The chemical problem was to cover a sheet on which greasy and aromatic side chains lay among polar ones, bordered by charged loops, without stranding a charge or leaving a gap. The target was an invasion associated locus B family protein from a Paracoccaceae bacterium, possibly a single domain of it. All structures and outcomes here were computed, and none was checked by experiment.

Target sequence: MALATPLLSQQEIEGIDQINDWIVYKTTSSSEQLHCGIMAQPASSSYTQNGKTVKVSRGITRLTISILGGRGGTELVSIEAGFNIKRKSSVSLMIDDNRKFTLHLDPEDKILTYAWPLYSDDEKIVSALKRGGKAVVTMLSQRGTTVVDTYSLNGVTAGLKRAAIACQ

Starting 76-residue minibinder: RLTLDLEDGIATFDDFPGITFDKDDDEQIIAATKKADKMTSPEQQKDKELLTLMILLALIERREKRRKGKKKKKKQ

The starting binder, the initial baseline, met the target with two strands and two helices, chiefly the second helix. Every change below was made in the binder.

Trial 1 made p.Leu57Arg in the second helix, where leucine had rested against target Ile13, Tyr25 and His35. The change was predicted to stabilize the complex and became the baseline. Arginine lay against target Thr28 and His35 and hydrogen-bonded to the Gln33 backbone. The binder shifted, bringing its Asp26 onto target Lys110 and Ile111. A long side chain with a polar tip probably suited this polar edge of the sheet.

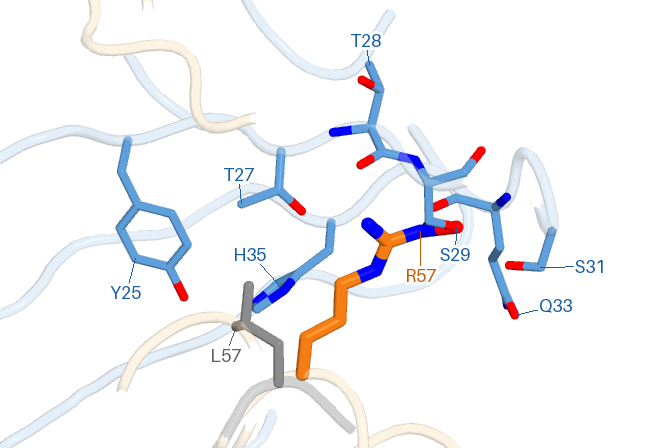
p.Leu57Arg near target Tyr25, Thr28, Gln33 and His35, with the old side chain gray, the new one orange and target residues blue. Each close-up shows one of several predicted models, with close polar atoms joined by dashes; only those that persist from model to model count as bonds in the text.

Trial 2 combined p.Asp26Leu, p.Ile60Val and p.Arg67Phe. Asp26 had hydrogen-bonded to the target Lys110 backbone, Ile60 had touched target Leu68, Leu76 and Trp116, and Arg67 had leaned on target Tyr119. The predicted effect was strongly negative, and the baseline stayed. No reliable binding arrangement emerged, and the loss could not be assigned to one change.

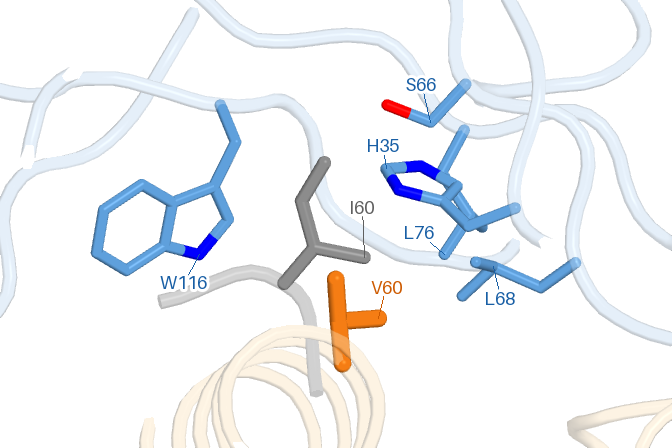
p.Ile60Val near target Leu68, Leu76 and Trp116.

Trial 3 tested p.Phe13Met in the second strand. Phenylalanine had contacted target Tyr25, Thr27 and Met39 while its backbone paired with Lys26 and Thr28. The variant came out far behind in the prediction and was dropped. Its placement was uncertain; flexible methionine may have braced the strand pairing less well than a flat ring.

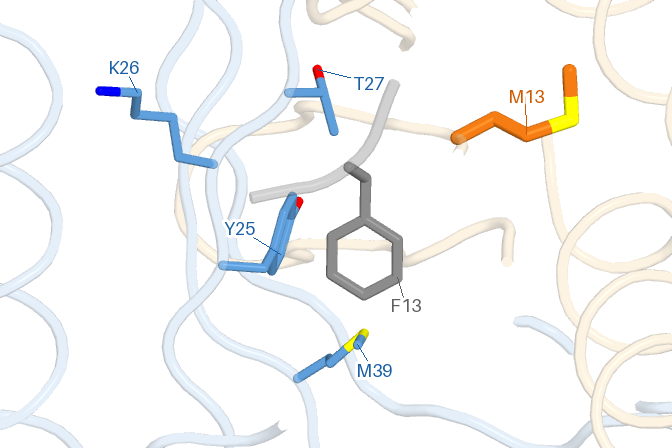
p.Phe13Met overlaid on the baseline pose, near target Tyr25, Thr27 and Met39.

Trial 4 introduced p.Ile10Val on the same strand, where isoleucine had touched target Val24. The predicted effect was neutral, so isoleucine stayed. Valine kept that contact and also reached target Tyr25 and Ala166, suggesting that either branched side chain sufficed.

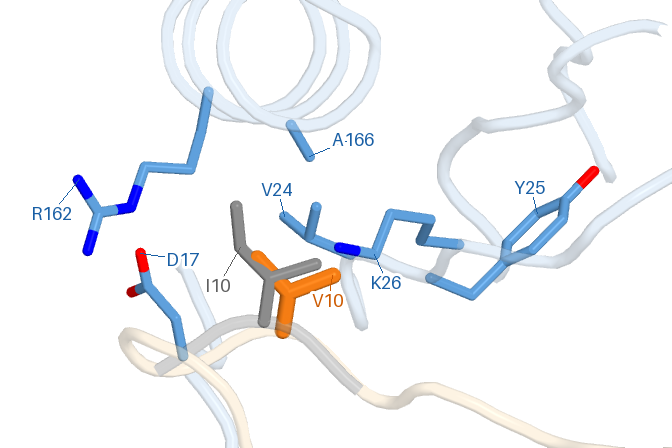
p.Ile10Val near target Val24, Tyr25 and Ala166.

Trial 5 reversed a charge with p.Glu64Lys. Glutamate had lain against target Leu68 and hydrogen-bonded to Thr74. The change was predicted to destabilize the complex severely and was discarded. The model found no dependable pose. Lysine could not accept a hydrogen bond as glutamate could, and its charge may have been unwelcome in an already basic helix.

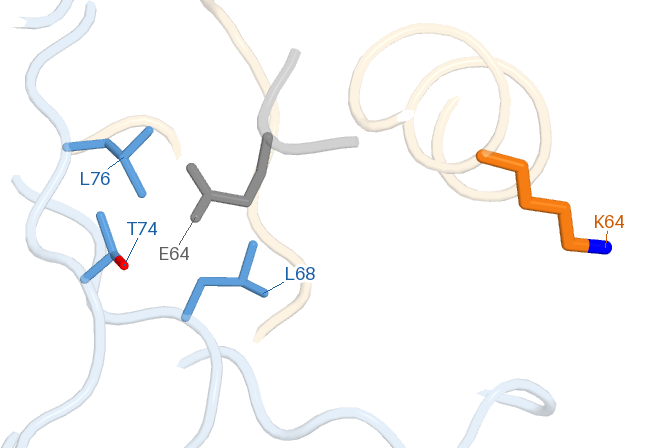
p.Glu64Lys overlaid on the baseline pose, near target Leu68, Thr74 and Leu76.

In trial 6, p.Arg62Ala removed the binder's salt bridge to target Asp109. This came out far behind in the prediction, and arginine was retained. The binder had no clear position, plausibly because the ion pair had helped anchor the helix to the acidic loop.

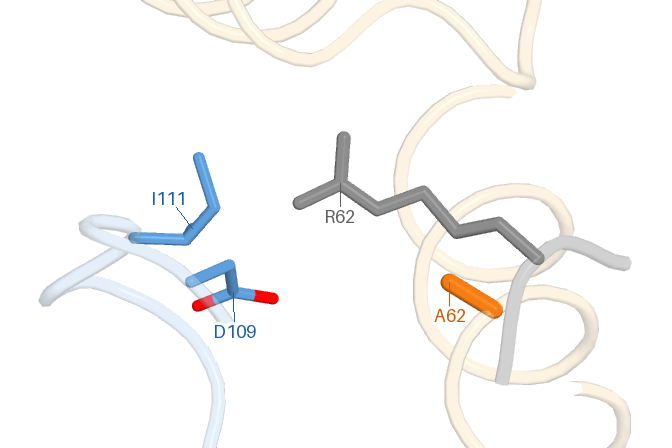
p.Arg62Ala overlaid on the baseline pose, near target Asp109 and Ile111.

Trial 7 made p.Ile55Val, shortening a side chain that had sat against target Tyr114. The predicted effect was sharply negative, leaving the baseline unchanged. No convincing complex formed in the model. Isoleucine's extra carbon may have been needed to reach the ring, although that contact hardly explained so large a loss.

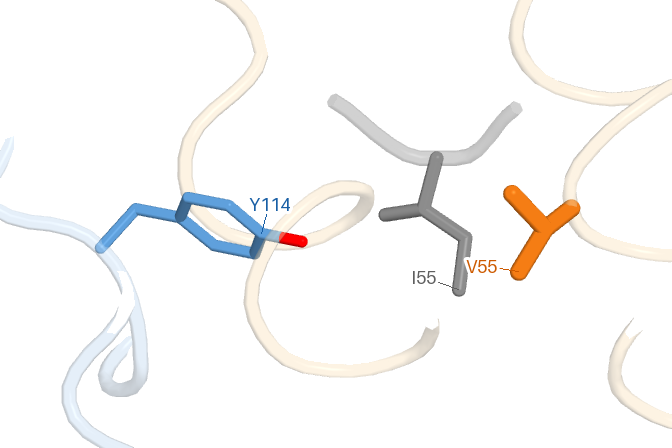
p.Ile55Val overlaid on the baseline pose, near target Tyr114.

Trial 8 joined p.Thr33Ile, p.Glu49Gln and p.Ile60Val. Thr33 had grazed target Thr113, Glu49 had brushed target Ile60 and Arg62, and binder Ile60 had met target Leu68, Leu76 and Trp116. The set came out ahead in the prediction, and all three changes entered the baseline. Ile33 remained peripheral, while Gln49 hydrogen-bonded to target Arg62. Val60 gave up target Leu76 but added His35 and Ser66. The helix may have seated better, though no single change could be credited. Valine at 60 was evidently tolerable, which cast suspicion on its companions in trial 2.

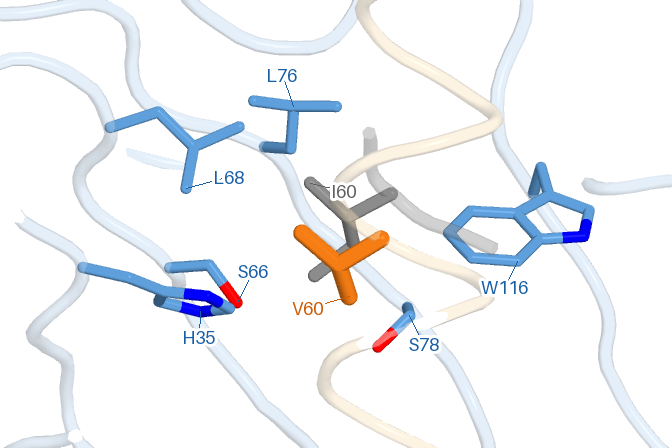
p.Ile60Val near target His35, Ser66, Leu68 and Trp116.

Trial 9 tried p.Thr3Val in the first strand, at a position with no persistent target contact. It was predicted to destabilize the complex greatly and was rejected. No trustworthy pose remained, a result the interface contacts did not explain.

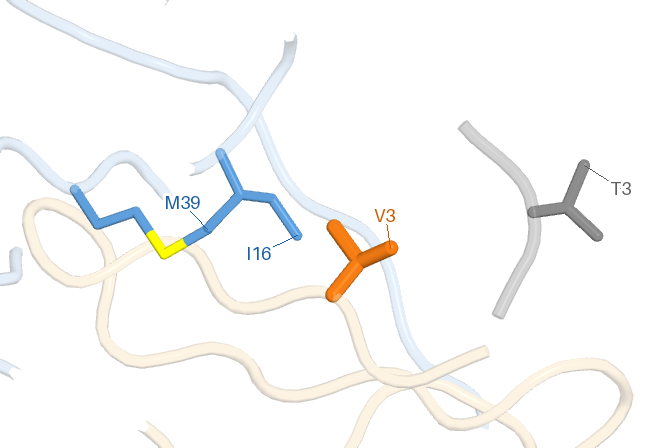
p.Thr3Val overlaid on the baseline pose, near target Ile16 and Met39.

Trial 10 grouped p.Arg1Lys, p.Leu4Tyr and p.Val60Ile. Arg1 had lacked a regular partner, Leu4 had touched target Ile13 and Ile16, and Val60 had contacted target His35, Ser66, Leu68 and Trp116. The predicted effect was heavily negative, and the baseline held. The binder could not be placed reliably. Earlier baselines had accommodated isoleucine at 60, so tyrosine crowding an aliphatic patch was a plausible but unisolated cause.

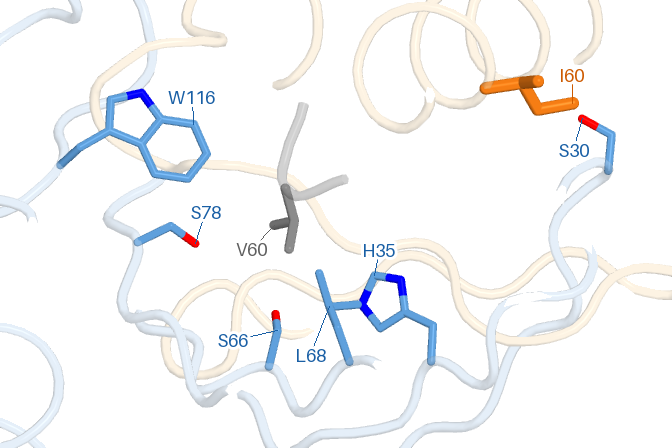
p.Val60Ile overlaid on the baseline pose, near target His35, Ser66, Leu68 and Trp116.

Trial 11 made p.Leu53Met, where leucine had nestled against target Met39 and Arg62. Methionine came out far behind in the prediction and was not kept. The pose became uncertain, perhaps because an unbranched chain filled this space less snugly.

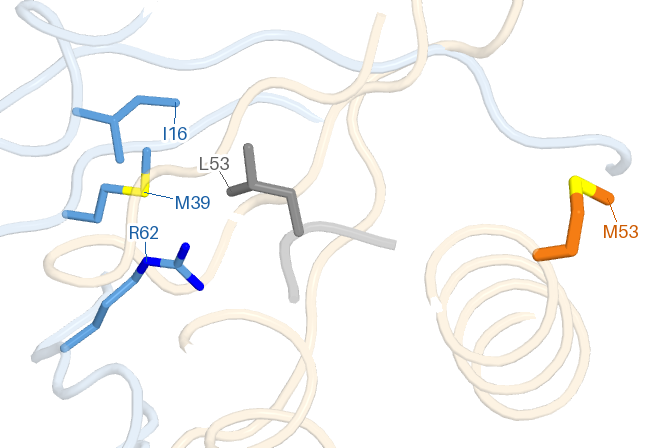
p.Leu53Met overlaid on the baseline pose, near target Met39 and Arg62.

Trial 12 combined p.Leu2Tyr, p.Ile55Tyr and p.Val60Met. Leu2 had made no lasting contact, Ile55 had touched target Tyr114, and Val60 had sat among target His35, Ser66, Leu68 and Trp116. Together they were predicted to destabilize the complex badly, and none was adopted. Neither tyrosine engaged the target steadily, and Met60 kept only Leu68. The binder moved, breaking the backbone pairing of its Ala11 with target Val24. Added bulk on the helix face may have displaced it.

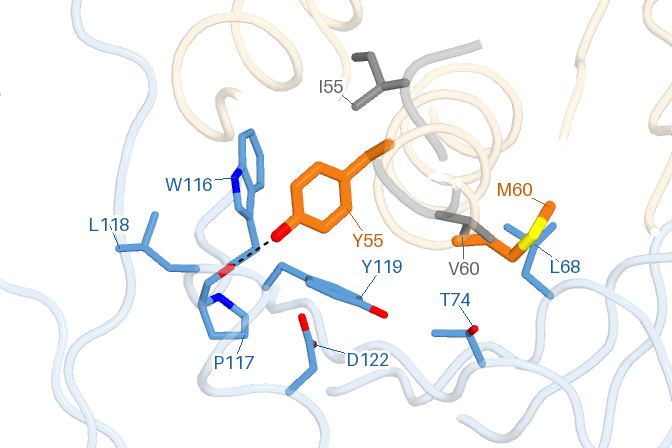
p.Val60Met and p.Ile55Tyr, with the old binder overlaid on the new pose, near target Leu68, Trp116 and Tyr119.

Trial 13 brought together p.Arg1Lys, p.Ile30Asn and p.Arg57Leu. Arg1 had been unengaged, Ile30 had rested on target Lys110 and Ile111, and Arg57 had hydrogen-bonded to target Thr27 while touching Ser29 and His35. The predicted effect was negative, so the baseline remained. Lys1 made a backbone hydrogen bond to target Gln41, Asn30 bonded to the Lys110 backbone, and Leu57 returned to Ile13, Tyr25 and His35. The pose shifted and lost the pairing with target Val24. This fitted a role for Arg57 in positioning the binder, though the other changes could have contributed.

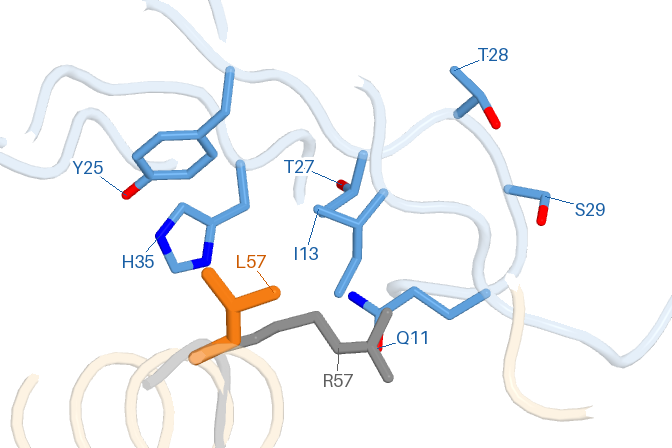
p.Arg57Leu near target Ile13, Tyr25, Thr27 and His35.

Trial 14 tested p.Asp26Glu in the first helix. Aspartate had touched target Ile111 and hydrogen-bonded to the Lys110 backbone, close to the like charge of Asp109. Glutamate came out far behind in the prediction and was set aside. No settled pose appeared. A short acid may have been needed to fit the loop backbone, which would also account for trouble with leucine in trial 2.

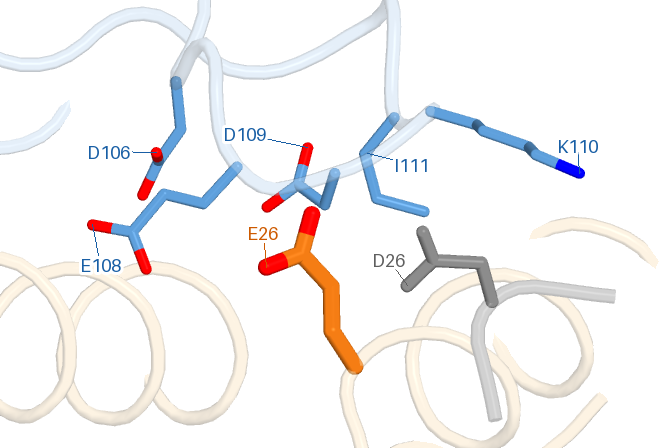
p.Asp26Glu overlaid on the baseline pose, near target Asp109, Lys110 and Ile111.

Trial 15 made p.Ser41Thr in a binder loop that had no steady hold on the target at this position. Predicted stability was essentially unchanged, and serine stayed. Threonine was equally unengaged, so its extra methyl probably had nothing to affect.

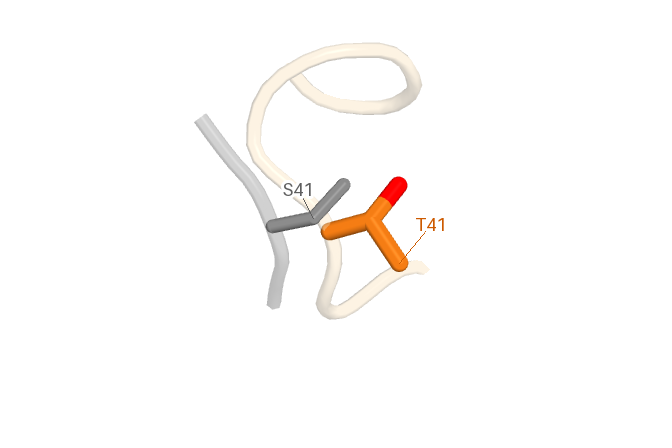
p.Ser41Thr, with no target residue close enough to be drawn.

Trial 16 combined p.Lys46Arg, p.Gln49Lys and p.Arg57Glu. Lys46 had formed a salt bridge with target Glu12, Gln49 a hydrogen bond with target Arg62, and Arg57 one with target Thr27. The set was predicted to destabilize the complex and was not carried forward. Arg46 lost the salt bridge, and Lys49 only skimmed target Ile60 and Arg62, possibly repelled by the latter. Glu57 hydrogen-bonded to target Thr27 and His35, yet the binder shifted and lost its pairing with Val24. Local hydrogen bonds apparently could not make up for those losses.

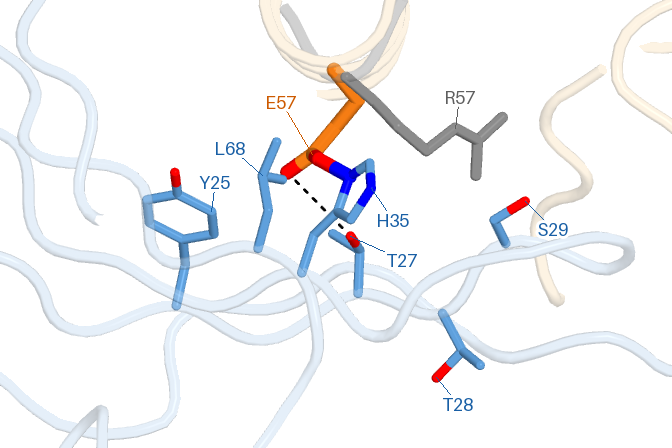
p.Arg57Glu near target Thr27 and His35.

The best design overall came from trial 8 and carried p.Thr33Ile, p.Glu49Gln, p.Leu57Arg and p.Ile60Val. It came out far ahead of the start in the prediction, with a confidently modelled interface.

Final sequence: RLTLDLEDGIATFDDFPGITFDKDDDEQIIAAIKKADKMTSPEQQKDKQLLTLMILRALVERREKRRKGKKKKKKQ

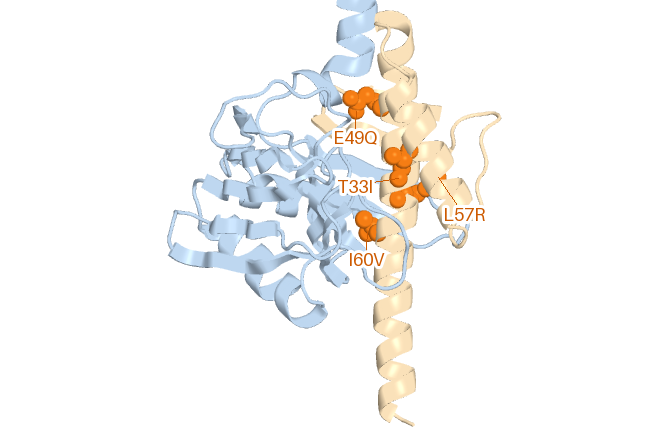
The whole final complex, with the target pale blue, the binder pale orange and side chains that differ from the start as orange spheres.

The predictions favored a binder strand paired with target Val24 and Lys26, with Phe13 against Tyr25, beside a helix of closely fitted aliphatic side chains. On that helix, Leu53 covered target Met39, Ile55 and Leu59 met Tyr114, and a small branched residue at 60 faced Leu68 and Trp116. Around this core, the models preferred arginine at 57 near target Thr27 and His35, glutamate at 64 near Thr74, and a short aspartate at 26 against the Lys110 backbone. Binder Arg62, Arg63, Arg66 and Lys70 complemented target Asp106, Glu108 and Asp109, although only Arg62 was tested. The predictions disfavored methionine at 13 or 53, shortening at 55 or 62, lengthening at 26, charge reversal at 64, valine at 3, and combinations that added bulk to the helix face or undid the strand pairing.